# Designing a nanobody against a STAS/SEC14 domain-containing protein

The target is a STAS/SEC14 domain-containing protein from Flavobacteriaceae.

Target sequence, possibly a single domain: MPFHTYWEKEGIKWEFFGHVTSEEIGQANALFFNDPRSETSKYQIVHTLRTKSVEWKPVKMVDITFQDVAASLSGLQLKIAYIANQEEIRKKIEKYIEMSRHLNSNWQFRGFTDEIDARKWVNSNATD

Starting nanobody, numbered sequentially rather than by an antibody scheme: EVQLVESGGGVVQPGGSLRLSCAASGFTIRTINMYWYRQAAGIERELIAAILPGGHQLYVDSVKGRFTISRDNSENTMYLQMNSLRAEDTGLYYCARHKNSGKKYFIEEDSLSWGQGTLVTVSS

All structures and outcomes are computed, not measured, with each effect drawn from comparing predicted interfaces.

## The CDR3 and CDR2 loops

What happens with arginine in place of Lys103 and proline in place of Phe106, both in the binder's CDR3?

Prediction: Modelled affinity rises, and this candidate becomes the template, the design on which replacements are made. Lys103 hydrogen-bonds to the backbone of target Asn34, whereas arginine lies against target Pro36 and forms a salt bridge with Glu39. Proline gives up the phenylalanine's contact with target Gln67. Binder Lys104 and Tyr105 also reach target Glu39, and binder Glu109 pairs with target Lys60. Charge pairing or a stiffer loop may help, but neither replacement can be credited alone.

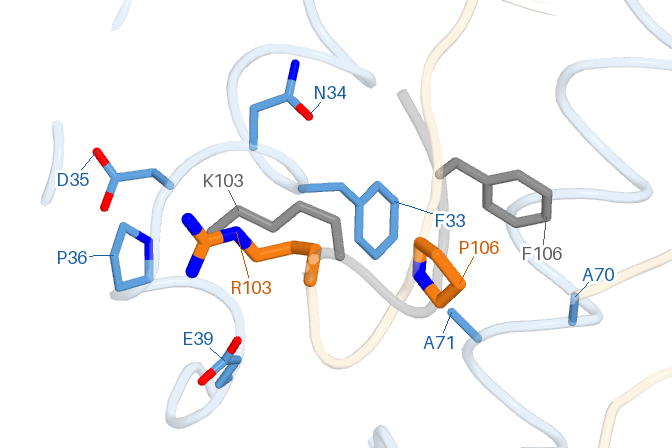
Arginine in place of Lys103 and proline in place of Phe106 (old side chains gray, new orange), near target Asn34, Pro36 and Glu39 (blue). Here and below, any dashes link polar atoms that lie close in one sampled model; some don't hold up in repeat predictions, and the text doesn't count them.

How does the binder fare with tryptophan in place of Leu52 in CDR2 and methionine in place of Glu109 in CDR3?

Prediction: Computed affinity falls sharply, so the template stays. Leu52 rests on target Ala70 and Leu73, while Glu109 touches target Gly26 and pairs with Lys60. The candidate cannot be placed reliably, leaving its contacts unknown. Crowding by tryptophan and the lost charge are both possible causes.

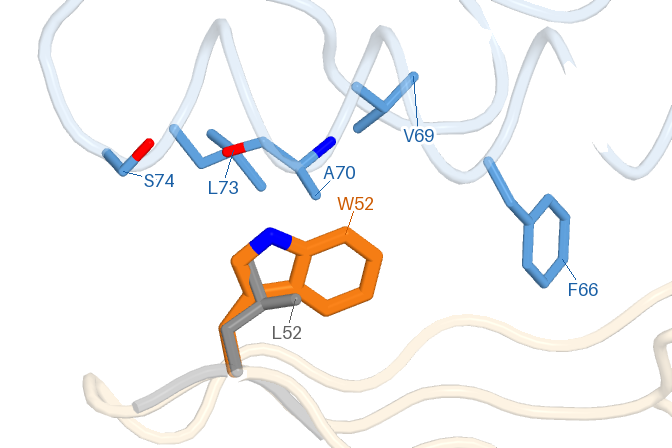
Tryptophan in place of Leu52, with target Phe66, Ala70 and Leu73.

What about glutamine in place of Asp110 in CDR3?

Prediction: Expected affinity holds about level, and the template keeps aspartate. Neither side chain makes lasting contact with the target, which probably explains why removing the charge matters little. Binder Arg103 gains contact with target Asn34, without evident benefit.

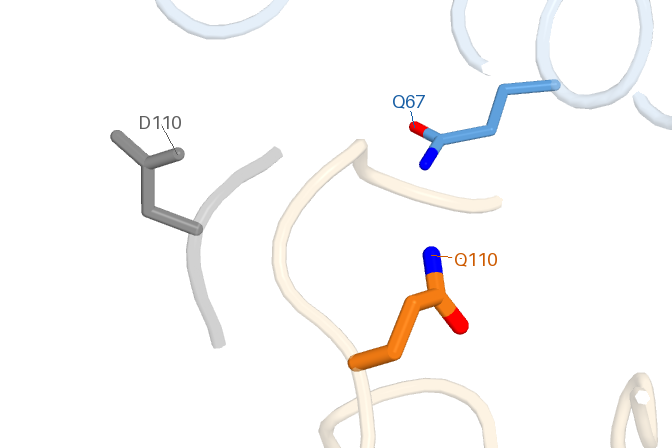
Glutamine in place of Asp110, overlaid with target Gln67 in view.

What follows from leucine in place of His56 and serine in place of Leu58, both in CDR2?

Prediction: There is a large fall in predicted affinity, and neither is kept. In the template, His56 meets target Leu73, and Leu58 covers target Phe66 and Val69. No trustworthy arrangement emerges for the candidate. Small, polar serine may cover this hydrophobic stretch of helix poorly, though its effect cannot be separated from the leucine's.

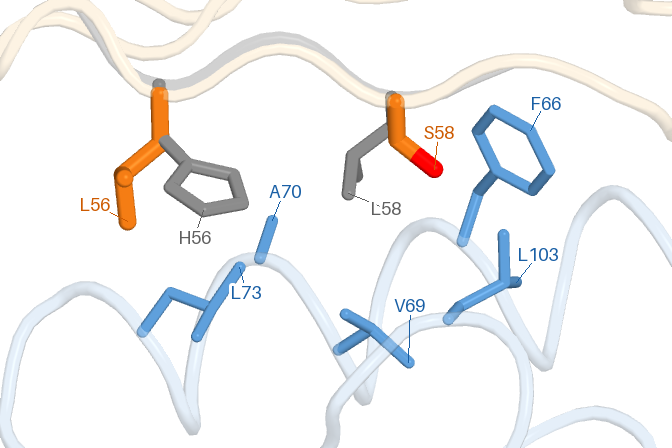
Leucine in place of His56 and serine in place of Leu58, overlaid near target Phe66, Val69 and Leu73.

## CDR1 and the target helix

What does tryptophan in place of Asn33 do in CDR1?

Prediction: It raises predicted affinity and joins the template. Asparagine only grazes target Ala70, but tryptophan lies across both Ala70 and Ala71. Their small side chains plausibly leave room for a broad ring against the helix. Binder Arg103 gains contact with target Asn34, and binder Glu109 hydrogen-bonds to target Gln27. Both lose their salt bridges, suggesting those pairings are dispensable.

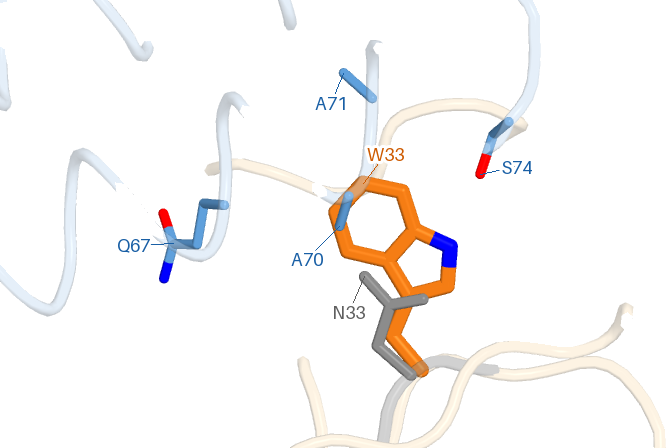
Tryptophan in place of Asn33, with target Gln67, Ala70 and Ala71.

## CDR3 and the neighboring surface

How about leucine in place of Tyr105 and serine in place of Glu108, both in CDR3?

Prediction: Modelled affinity falls steeply, and the template stands. Tyr105 sits among target Phe33, Glu39, Ala71 and Leu76, while Glu108 only brushes target Ala30 and Asn34. The candidate's placement is uncertain. Losing the well-surrounded ring seems the likelier cause, but this pair cannot establish that.

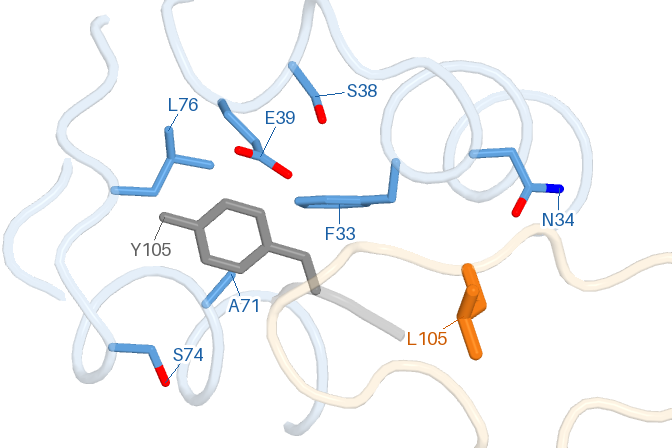
Leucine in place of Tyr105, overlaid near target Phe33, Glu39, Ala71 and Leu76.

And tyrosine in place of Glu108, on its own?

Prediction: Computed affinity falls a long way, so glutamate stays. Where glutamate hardly meets the target, tyrosine contacts target Gly26, Ala30, Asp63, Ile64 and Gln67. However, binder Ile107 shifts from target Phe33 and Gln67 to Asn34, and binder Glu109 loses its hydrogen bond to target Gln27. The ring may win its contacts by pushing the loop out of a better arrangement.

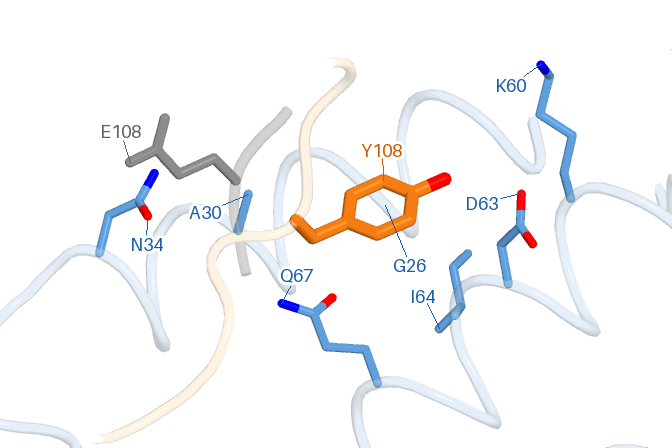
Tyrosine in place of Glu108, with target Gly26, Ala30, Asp63, Ile64 and Gln67.

What comes of tyrosine in place of Lys104 in the same loop?

Prediction: A steep fall in expected affinity leaves the template unchanged. Lysine skims target Glu39 and Ser74, whereas the new ring settles on target Phe33 and Ala71. Binder Tyr105 already uses those residues, and now loses target Glu39 and Leu76. The two rings appear to compete for one site, and a restored salt bridge from binder Arg103 to target Glu39 does not compensate.

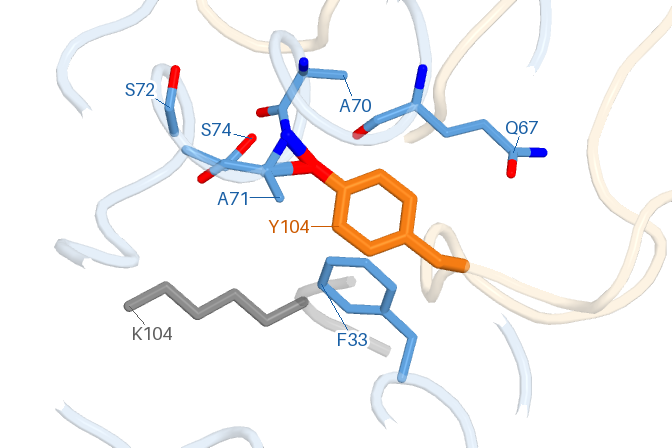
Tyrosine in place of Lys104, overlaid near target Phe33, Ala71 and Ser74.

What if the binder has tyrosine in place of Leu52 in CDR2 and threonine in place of Tyr105 in CDR3?

Prediction: Modelled affinity falls far below the template's, and both are discarded. With no dependable model of the complex, only the old contacts offer clues. Tyrosine may be too bulky for leucine's spot on target Ala70 and Leu73, and threonine too short to span target Phe33 and Leu76.

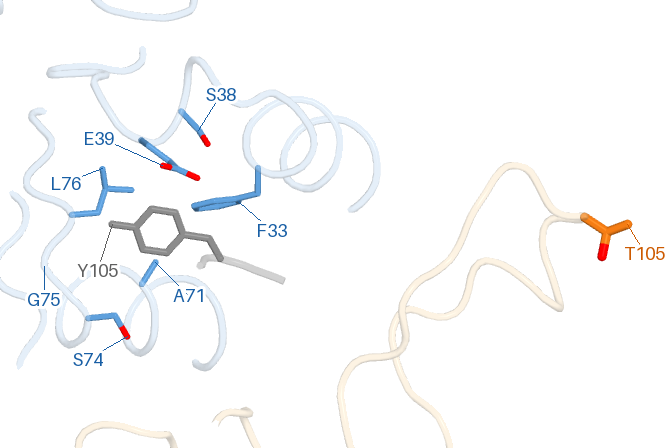
Threonine in place of Tyr105, overlaid near target Phe33, Glu39 and Leu76.

## Around target Phe66, Gln67 and Ala70

What is the effect of methionine in place of Ala50 in the binder's CDR2?

Prediction: Computed affinity rises, making this the new template. Alanine scarcely reaches target Phe66, while the longer, flexible methionine lies against both Phe66 and Ala70, probably filling a hydrophobic gap. Nearby, binder Trp33 gains contact with target Gln67, binder Tyr35 hydrogen-bonds to that same residue, and binder Leu47 reaches target Val62.

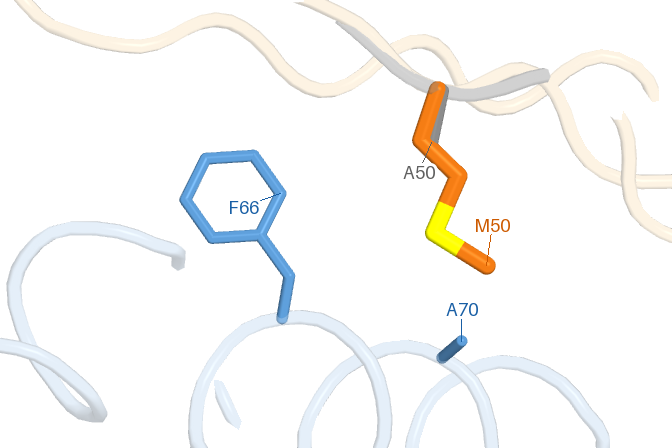
Methionine in place of Ala50, with target Phe66 and Ala70.

How does proline in place of Tyr105 in CDR3 turn out?

Prediction: Expected affinity falls heavily, and tyrosine is retained. In this template, it touches target Phe33, Glu39, Ala71 and Leu76 and hydrogen-bonds to the Leu76 backbone. Proline reaches only target Gln67 and Ala71, and binder Tyr35 loses its bond to Gln67. This single replacement supports a role for the ring and its hydroxyl, although proline may also reshape the loop.

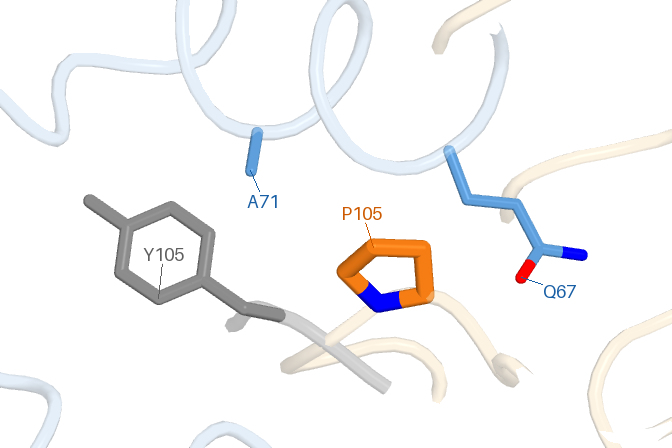
Proline in place of Tyr105, overlaid near target Gln67 and Ala71.

What about methionine in place of Leu52 in CDR2, with asparagine in place of Tyr105 in CDR3?

Prediction: The pair lowers predicted affinity and is set aside. Methionine preserves leucine's contacts with target Ala70 and Leu73, but asparagine retains only target Phe33. The bond from binder Tyr35 to target Gln67 also disappears. The contacts point toward position 105, without proving methionine harmless.

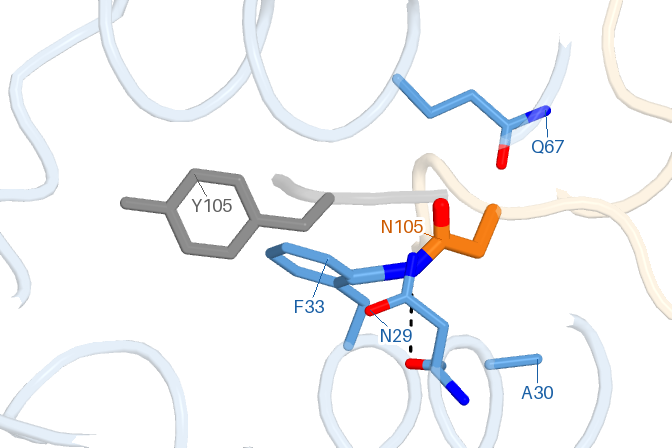
Asparagine in place of Tyr105, overlaid near target Ala30, Phe33 and Gln67.

What happens with phenylalanine in place of Trp33 in CDR1 and methionine in place of His56 in CDR2?

Prediction: Modelled affinity falls, so neither carries forward. Methionine meets target Leu73 as histidine does. Phenylalanine covers only target Ala70, where tryptophan also spans Gln67 and Ala71. Binder Pro106 and Ile107 gain contacts, but Tyr35, Tyr37 and Leu47 lose some. The smaller ring may support the interface less well, though it is not tested alone.

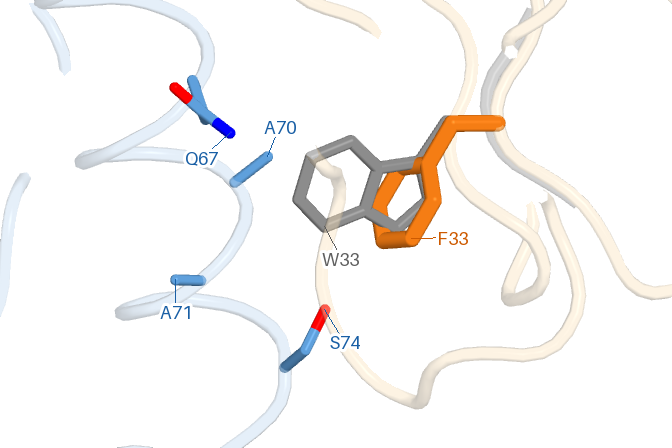
Phenylalanine in place of Trp33, with target Gln67, Ala70 and Ala71.

## The CDR3 flank and CDR1

What does threonine in place of Glu109 do in CDR3?

Prediction: Computed affinity is essentially unchanged, and the template keeps glutamate. Glutamate rests against target Gln27, while threonine only brushes Gln27 and Ala30. Neither the negative charge nor the closer contact seems to contribute much.

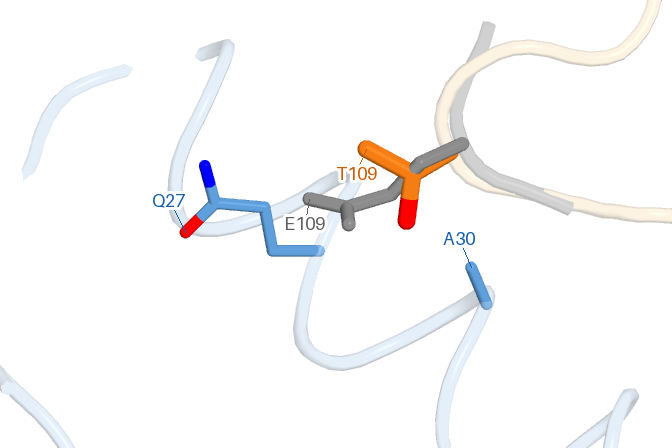
Threonine in place of Glu109, with target Gln27 and Ala30.

How does histidine in place of Trp33 fare in CDR1?

Prediction: Expected affinity falls, and tryptophan stays. Its broad contact with target Gln67, Ala70 and Ala71 gives way to a light touch on Ala70 and Ser74. Binder Tyr37 and Leu47 lose packing against target Asp63 and Val62, respectively. Binder Glu109 regains its salt bridge to target Lys60, but this apparently cannot offset the smaller, more polar ring.

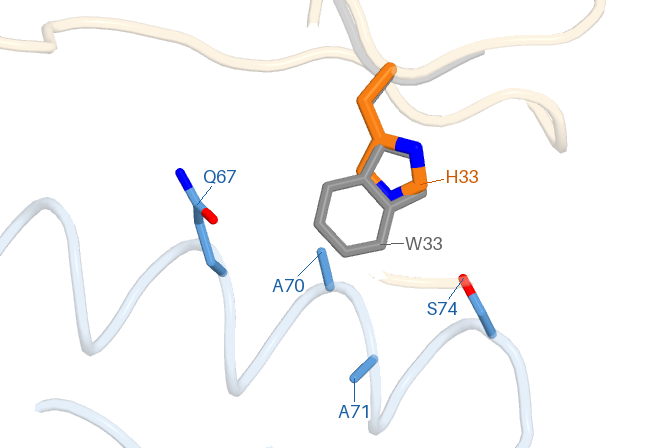
Histidine in place of Trp33, with target Gln67, Ala70, Ala71 and Ser74.

## The whole interface

The best design has tryptophan in place of Asn33, methionine in place of Ala50, arginine in place of Lys103 and proline in place of Phe106. Its predicted affinity is far above the starting nanobody's, and its interface is modelled with confidence.

Its sequence: EVQLVESGGGVVQPGGSLRLSCAASGFTIRTIWMYWYRQAAGIERELIAMILPGGHQLYVDSVKGRFTISRDNSENTMYLQMNSLRAEDTGLYYCARHKNSGRKYPIEEDSLSWGQGTLVTVSS

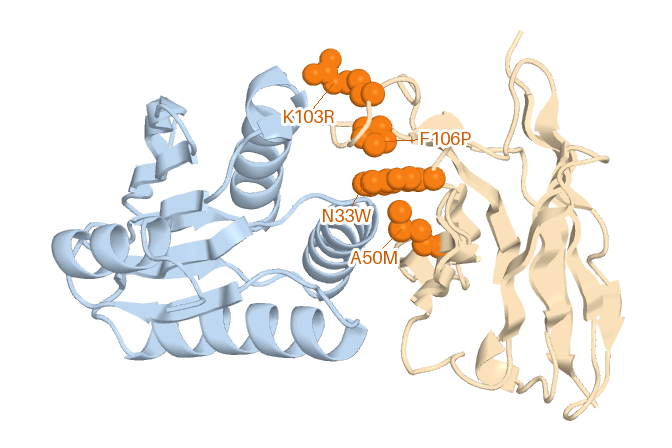
The whole complex, with the target pale blue, the binder pale orange and side chains that differ from the start as orange spheres.

The predictions favor hydrophobic coverage of the target helix from Phe66 to Leu73, with a broad ring at binder position 33 and a long nonpolar side chain at 50. Binder Leu52, His56 and Leu58 extend that coverage, though they are replaced only in paired changes, so their individual needs remain uncertain. The untested binder residues Tyr35, Tyr37 and Asp61 add hydrogen bonds to target Gln67, Asp63 and His102, respectively.

In CDR3, the predictions favor tyrosine at 105, between target Phe33 and Leu76, along with Arg103 and Pro106 as a pair. Positions 109 and 110 each tolerate the neutral polar residue tried. The models argue against shrinking binder Trp33 or Tyr105, and against tyrosine at 104 or 108, where new contacts appear to come at a neighbor's expense.